Shaping a nanobody against 1609_t:CDS:1

A lone tryptophan sits among the leucines and asparagines of a mostly helical site on 1609_t:CDS:1, a protein from Acaulospora morrowiae. The binder is a 113-residue nanobody. All structures and binding effects here are computed; nothing has been measured.

Target sequence, possibly one domain of the protein: MEPMNQQSHLWFLNNINLQNVFPPIINDAKVIFNRYKFDCKKKNMTARVICNINVKEEAIRLNVNDDNVIRKVREIVWRSSSPLDKQMCKEVSNAVISLIRDKFPGRE

Starting nanobody: DVQLQASGGGSVQAGGSLRLSCVASQNVINPELDGWYRQVPGSQRERVALIFRTVAVYAGSVEGRFTISRDNAKNSIYLQMNNLKPEDSAVYYCRARSRGDYWGQGTQVTVSS

Predicted complex (target, then binder):
Amino acid sequence: MEPMNQQSHLWFLNNINLQNVFPPIINDAKVIFNRYKFDCKKKNMTARVICNINVKEEAIRLNVNDDNVIRKVREIVWRSSSPLDKQMCKEVSNAVISLIRDKFPGRE
Amino acid sequence: DVQLQASGGGSVQAGGSLRLSCVASQNVINPELDGWYRQVPGSQRERVALIFRTVAVYAGSVEGRFTISRDNAKNSIYLQMNNLKPEDSAVYYCRARSRGDYWGQGTQVTVSS
């Protein structure tokens, strides 16, 4: 109970720097591809994935390691995001999609 | 110069309801992070309910029982507290974050069994 309160989603929301998420500070397609290993598992690269990556980076910066807390904050941040916020992430996700297409042309 | 006035506290039996109000003297209620906190003497102030941009978020101990809301036209935030328990007894503080951090003076909530 007590360790969960110290890493609770409320604390994370109070300390997150949204300027690192919108626009995303992790924004280089090669870095994203290599670090986050988007392979042929059919996990769609989307604007929400870019947002989730940058929320995780904020968790790392803030020493938040509870996966349930991170998942909840990712949902809240995305649910509260504006169309402009989403578009900033979409541009990055499109760049990653283009890189994946170049790496795996003609997948069948 | 900027003041937050919290009100609506009082004494109530377990299972009862109270509605807290927090009114700002200036337009300092913003869309980023406003909320309610509570403190029992001898303990640290804990987060109860926040409005994160447009999304209400709650401590697990109050989720489903408390509802936070905001009225920007009235420079106000509210906390509807239902199914109150003795464990909810505390001084409740509102907080608004804009260019700075602003805190209300607190309102006592006492829940008897």

Numbering runs sequentially along each chain rather than following an antibody scheme. Every replacement is made in the nanobody, on the best design so far.

Round 1. True or false: relative to the starting design, Phe52Tyr/Arg53Phe/Tyr58Trp would favor binding? False; it is predicted to disfavor binding strongly. In CDR2, Phe52 lies against the target's Leu13, Ile16, Leu18, Ile76, Val77 and Ser80, Arg53 forms a salt bridge with target Asp85, and Tyr58 makes a backbone hydrogen bond with target His9. The variant has no reliable placement. A hydroxyl in a greasy patch and a lost charge pair could both contribute.

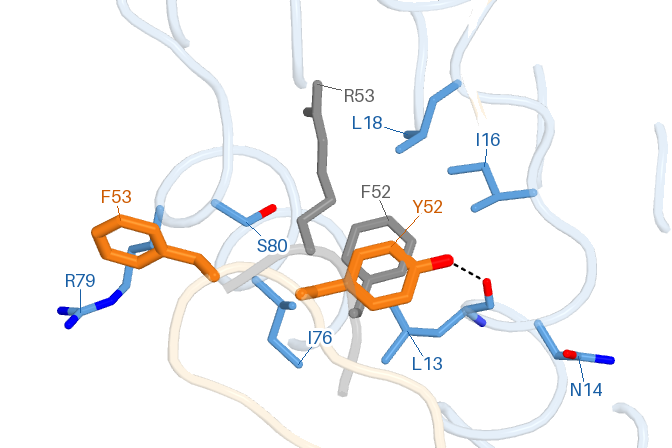
Phe52Tyr and Arg53Phe near target Leu13, Leu18, Ile76 and Ser80, with old side chains gray, new ones orange and target residues blue. Throughout, dashed lines are the polar contacts of just the one model drawn; the text goes by what most predictions agree on, which may be fewer bonds.

Round 2. True or false: Glu32Asp would cost the binder some of its binding? False; it gains predicted binding and is carried forward. Neither acid at this CDR1 position touches the target steadily, and framework Arg47 loses its contact with target Asn14, so the contacts leave the gain unexplained.

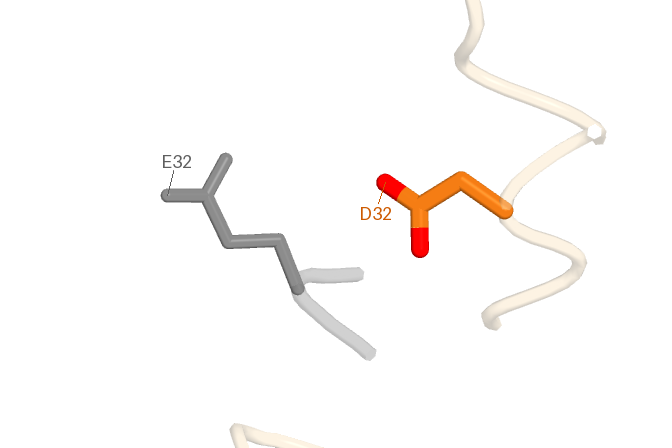
Glu32Asp, with the old binder laid onto the new pose and no target residue close enough to draw.

Round 3. Does the Leu50Ile/Arg53Tyr/Val55Ile variant bind less well than the best design so far? Yes, much less well in the model. The nanobody docks differently: position 50 moves from target Leu10 to Pro23, position 53 trades its salt bridge for contact with target Glu91, and position 55 leaves target Arg79 and Ser80 for Gln87, Met88 and Glu91. No single replacement can be blamed.

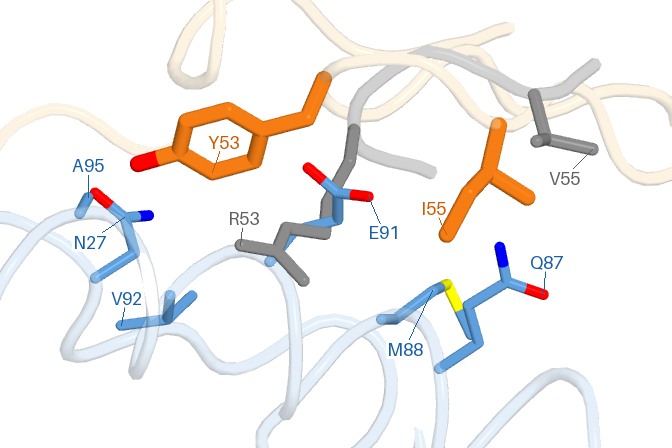
Arg53Tyr and Val55Ile near target Gln87, Met88 and Glu91, with the old binder laid onto the new pose.

Round 4. How does Phe52Leu change affinity? It lowers predicted affinity. Leucine keeps the target's Leu18, Val77 and Ser80 but loses Leu13, Ile16 and Ile76. New contacts elsewhere, with target Asn14 and the Ile16 backbone, apparently fail to compensate in this design.

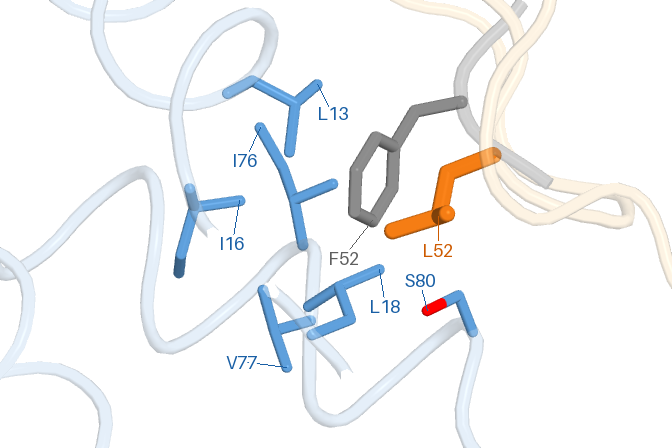
Phe52Leu among target Leu13, Ile16, Leu18, Ile76, Val77 and Ser80.

Round 5. Please excuse the basic question, but what does Phe52Met do to affinity? It sharply reduces predicted affinity, and no convincing complex emerges. Methionine is hydrophobic too, but its flexible, unbranched chain may fit the patch around target Leu18 and Val77 poorly.

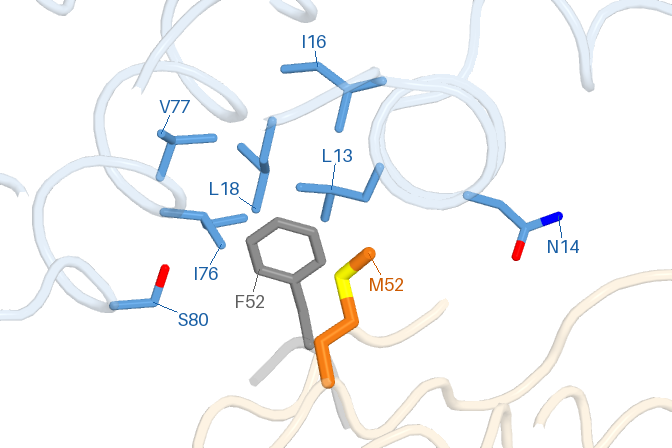
Phe52Met laid onto the earlier pose, near target Leu13, Leu18, Ile76 and Val77.

Round 6. True or false: Val57Glu would favor binding? False; it is expected to disfavor binding greatly. Val57 in CDR2 rests on the target's Leu10, Leu13 and Ile76, whereas the variant has no dependable pose. The design as it stands may be unable to accommodate a charge beside these nonpolar residues.

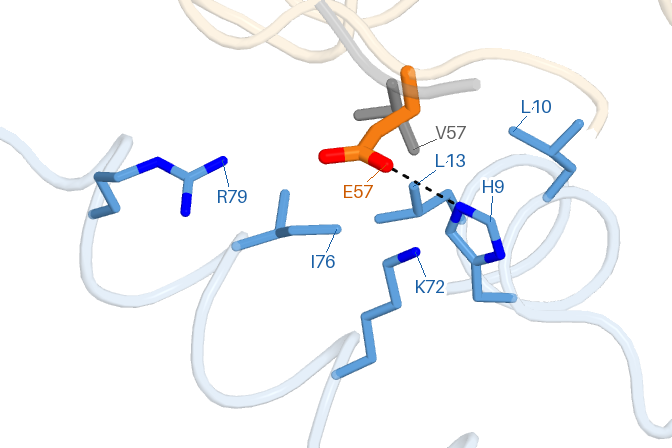
Val57Glu near target His9, Leu10, Leu13, Ile76 and Arg79.

Round 7. True or false: Asp34Leu/Phe52Leu/Val57Glu would cost the binder some binding? False; predicted binding improves, and all three are kept. Glu57 gives up target Leu10 but retains Leu13 and Ile76, adding a hydrogen bond to His9 and a salt bridge to Arg79. Leu52 covers target Leu13, Leu18 and Val77, while the binder's Leu50 gains target Leu13 and Asn14. Position 34 in CDR1 makes no steady contact either way. Two replacements that hurt separately thus belong to a combination that helps.

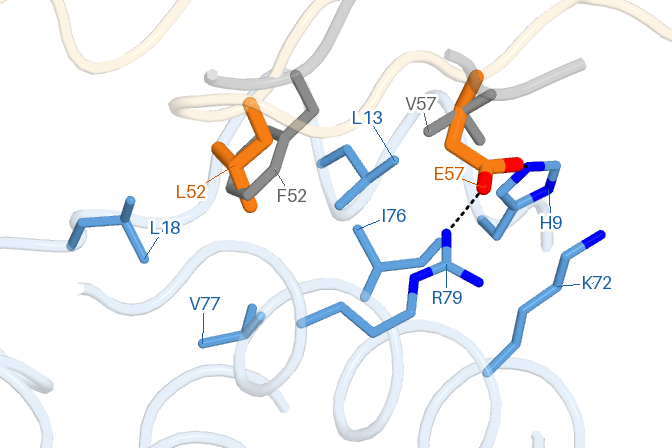
Phe52Leu and Val57Glu near target His9, Leu13, Leu18, Val77 and Arg79.

Round 8. Does the Arg97Ser variant bind less well than the best design so far? Yes, less well by prediction. Arg97 in CDR3 hydrogen-bonds to the backbone of target Asn14 and Ile16, which serine is probably too short to reach. The salt bridge from the binder's Glu57 to target Arg79 also disappears.

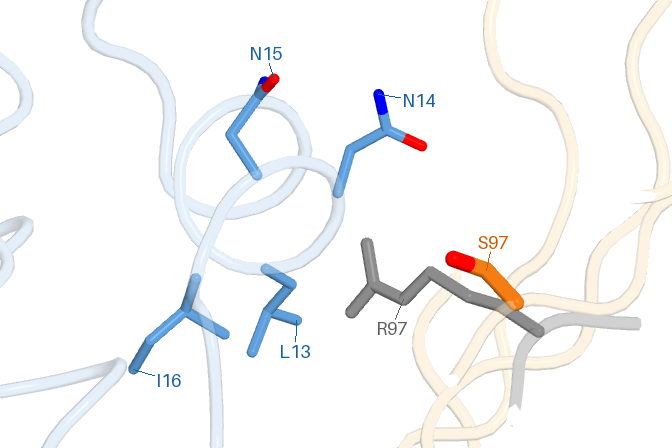
Arg97Ser beside target Asn14, Asn15 and Ile16.

Round 9. How does Val28Ile/Pro31Leu/Arg97Lys change affinity? It leaves predicted affinity about unchanged and is not adopted. The two CDR1 positions have no steady target contact before or after. Lys97 keeps the backbone hydrogen bond to target Asn14 but not to Ile16, suggesting that a long, positive donor does most of the job.

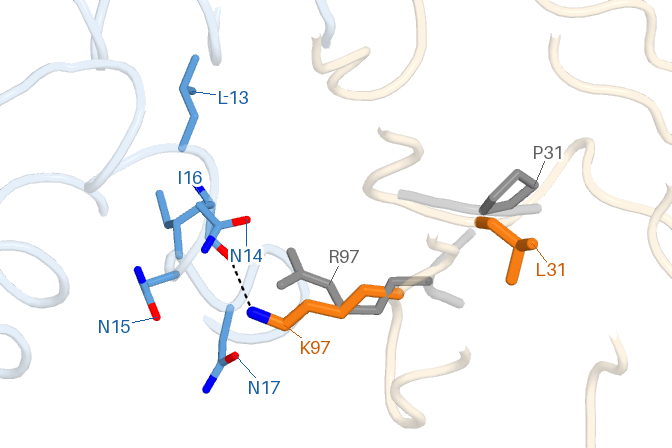
Arg97Lys and Pro31Leu, with target Asn14, Ile16 and Asn17.

Round 10. What, in simple terms, does Leu33Val/Val55Thr/Tyr58Lys do to affinity? It greatly reduces computed affinity, leaving the placement uncertain. Beforehand, Leu33 touches target Asn14, Val55 sits against target Ile76, Arg79 and Ser80, and Tyr58 only grazes target His9 and Leu10. Shortening one hydrophobic side chain and making another polar may loosen the fit, though their effects cannot be separated.

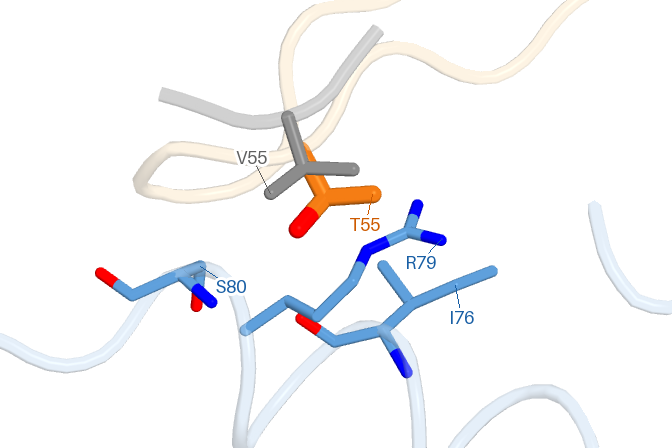
Val55Thr laid onto the earlier pose, beside target Ile76, Arg79 and Ser80.

Round 11. True or false: Arg53Asn/Thr54Ser/Arg97Met would favor binding? False; the predicted loss is large, with no credible pose. Thr54 merely brushes target Arg79 and Ser80, so the arginines are likelier causes. Asparagine cannot form the salt bridge with target Asp85, and methionine's side chain cannot donate hydrogen bonds to the target backbone.

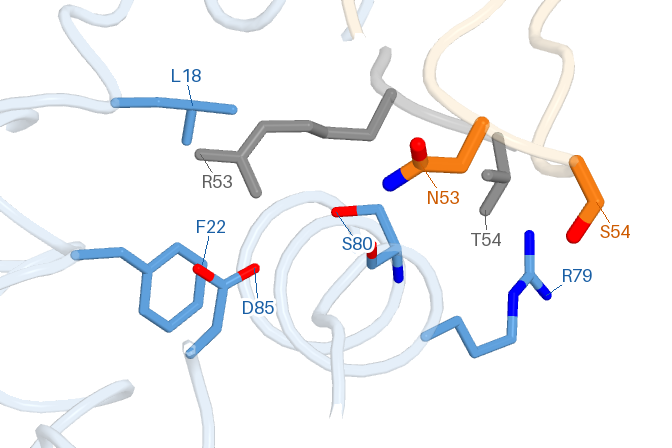
Arg53Asn and Thr54Ser laid onto the earlier pose, near target Leu18, Ser80 and Asp85.

Round 12. True or false: Leu52Ile/Glu57Asp/Tyr58Trp would cost the binder some binding? True; much of the modelled binding is lost, and no pose is trustworthy. Aspartate may fall short of target His9 and Arg79, while isoleucine branches nearer the backbone and may sit badly against target Leu18 and Val77. The bulkier tryptophan could also contribute.

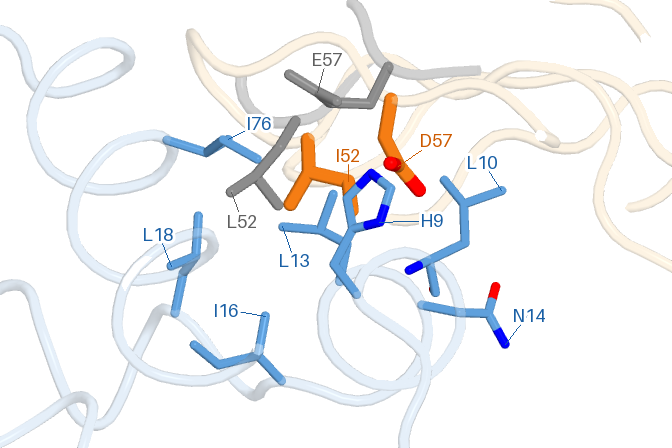
Glu57Asp and Leu52Ile laid onto the earlier pose, near target His9, Leu13, Leu18 and Ile76.

Round 13. Does the Leu52Phe variant bind less well than the best design so far? Yes, the model says so. The ring regains target Ile16 and Ile76, but the binder's Leu50 loses target Leu13 and Asn14. With Leu34 and Glu57 present, the preference of round 4 is reversed. This variant also differs from the unplaced one of round 6 only by Leu34, which hints that Leu34 helps indirectly.

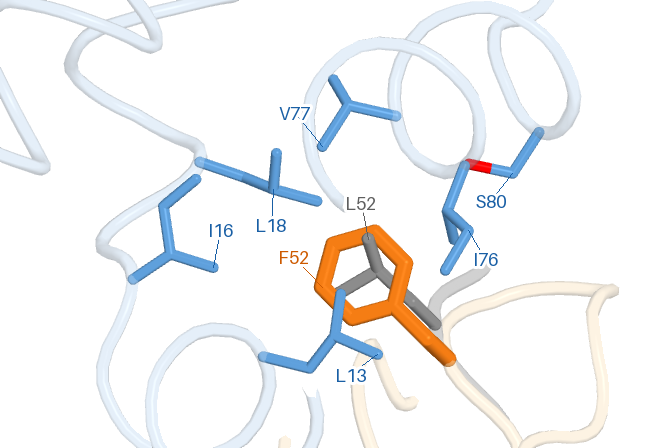
Leu52Phe among target Leu13, Ile16, Leu18, Ile76 and Val77.

Round 14. How does Ile29Ser/Pro31Met/Ala56Pro change affinity? It raises predicted affinity, and the trio is carried forward. None of these positions, two in CDR1 and one in CDR2, contacts the target steadily before or after, yet the binder's Asp32 gains a hydrogen bond to target Gln19. Removing one proline and adding another may reshape the loops, but no replacement earns individual credit.

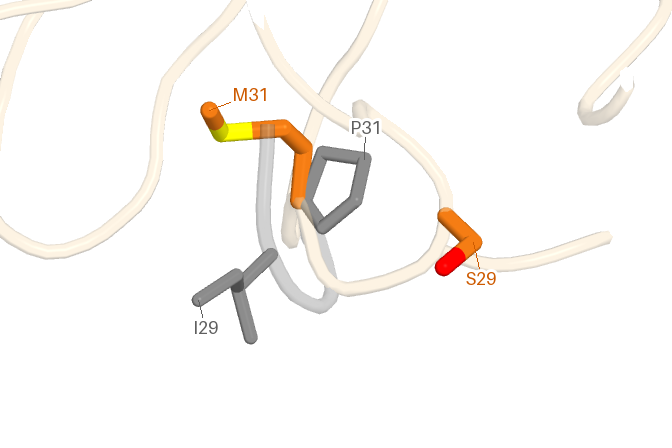
Ile29Ser and Pro31Met, with the old binder laid onto the new pose and no target residue near enough to show.

Round 15. Forgive the repetition, but what does Leu52Phe do to affinity now? It reduces predicted affinity severely. The ring adds target Leu13 and Ile16 to leucine's Leu18, Ile76 and Val77. However, the binder's Asp32, Leu50 and Glu57 lose their links to target Gln19, Leu13 and Arg79, respectively. The larger side chain seems to gain contact at the expense of the rest of the interface.

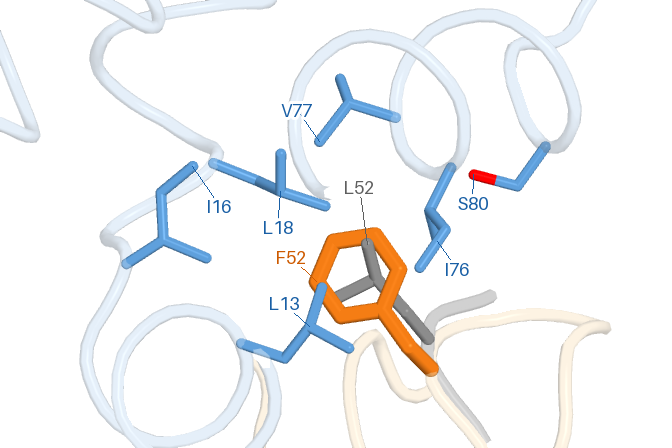
Leu52Phe beside target Leu13, Ile16, Leu18, Ile76 and Val77.

Round 16. True or false: Val55Trp/Glu57Asp/Arg95Ser would favor binding? False; predicted binding falls steeply, and the docking is unreliable. Tryptophan may crowd target Ile76, Arg79 and Ser80, and aspartate shortens the reach toward His9 and Arg79. Serine probably cannot keep the hydrogen bond from CDR3's Arg95 to target Asn14.

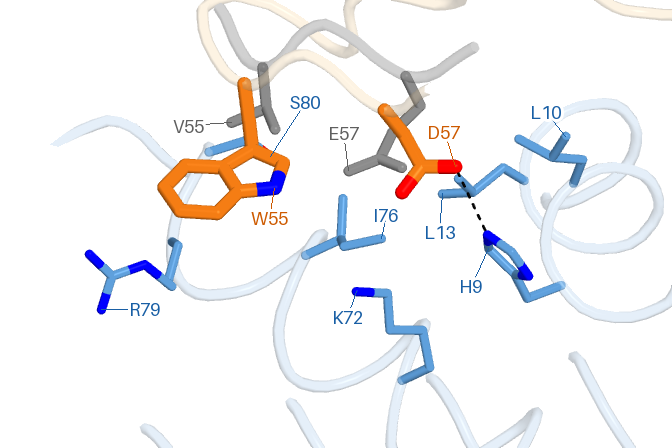
Glu57Asp and Val55Trp near target His9, Ile76, Arg79 and Ser80.

Round 17. True or false: Leu52Pro would cost the binder some binding? True; the computed loss is large, with no settled pose. Proline lacks leucine's reach toward target Leu18, Ile76 and Val77, and its rigid backbone may distort CDR2.

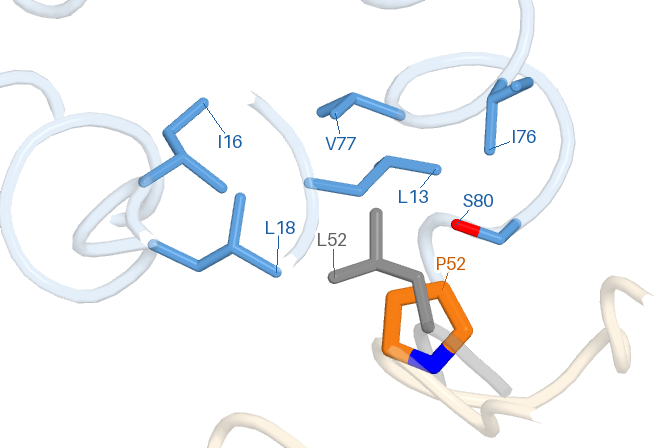
Leu52Pro near target Leu18, Ile76 and Val77.

Round 18. Does the Leu50Ile variant bind less well than the best design so far? Yes, far less well in the prediction. Isoleucine keeps target Leu10 and Leu13 but loses Asn14. The binder's Leu52 also parts from target Ile76 and Val77, and Glu57 no longer lies against target His9. Moving one branch point apparently unsettles neighboring contacts.

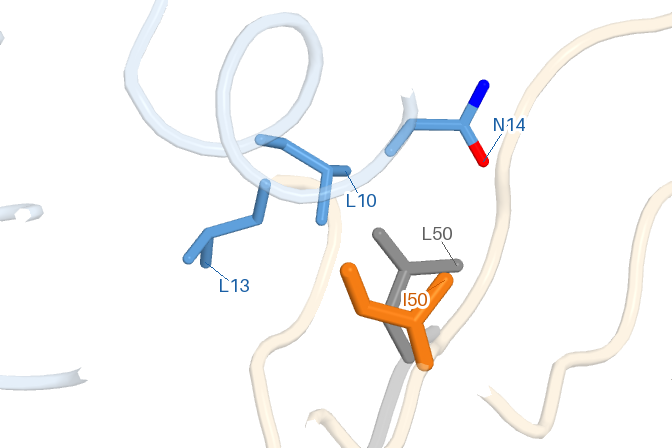
Leu50Ile beside target Leu10, Leu13 and Asn14.

Round 19. How does Leu50Asp/Val55Phe/Arg97Met change affinity? It lowers predicted affinity greatly, and no secure pose remains. Aspartate would bring a charge against target Leu10 and Leu13, phenylalanine adds bulk beside target Ile76, and methionine gives up arginine's hydrogen bonds to the target backbone. Any of these could be responsible.

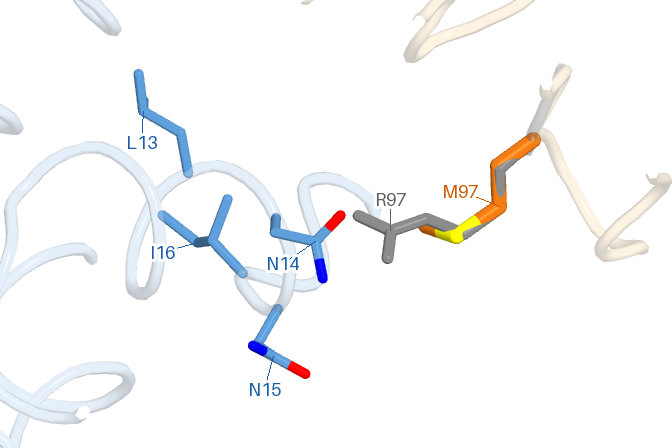
Arg97Met laid onto the earlier pose, near target Asn14, Asn15 and Ile16.

The best design overall comes from round 14 and carries Ile29Ser/Pro31Met/Glu32Asp/Asp34Leu/Phe52Leu/Ala56Pro/Val57Glu. It is predicted to bind far better than the start, with a confidently modelled interface.

Final nanobody: DVQLQASGGGSVQAGGSLRLSCVASQNVSNMDLLGWYRQVPGSQRERVALILRTVPEYAGSVEGRFTISRDNAKNSIYLQMNNLKPEDSAVYYCRARSRGDYWGQGTQVTVSS

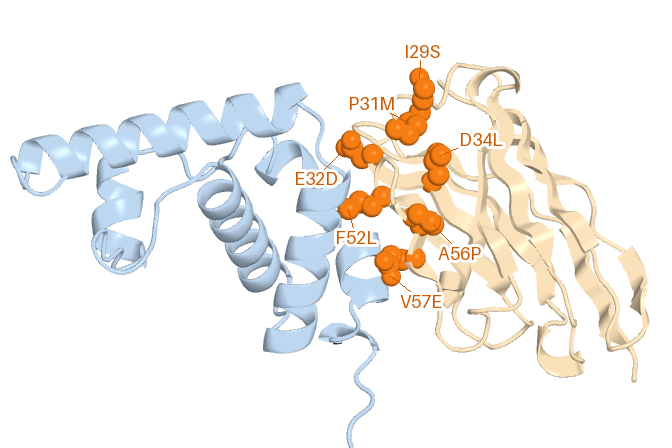
The final complex, with the target pale blue, the binder pale orange and side chains that differ from the start as orange spheres.

What does this target want from a binder? The predictions favor a closely fitted hydrophobic center in CDR2: Leu50 against target Leu10, Leu13 and Asn14, Leu52 against target Leu18, Ile76 and Val77, and Val55 beside target Ile76, Arg79 and Ser80. Leucine beats phenylalanine at 52 only in the designs carrying Leu34 and Glu57.

Around that center, the favored design uses long charged side chains: Arg53 for target Asp85, Glu57 for target His9 and Arg79, and arginine, or perhaps lysine, at 97 for the target backbone at Asn14. The binder's Tyr37 and Arg95 also hydrogen-bond to Asn14, and Leu33 touches it. Asp32 reaches target Gln19, while Arg47 lies against target Leu10, Trp11 and Asn14.

The predictions argue against isoleucine at 50, methionine or proline at 52, and serine at 97. Replacing Arg53 or Val55, or shortening Glu57, also looks unfavorable, though these changes appear only in combinations.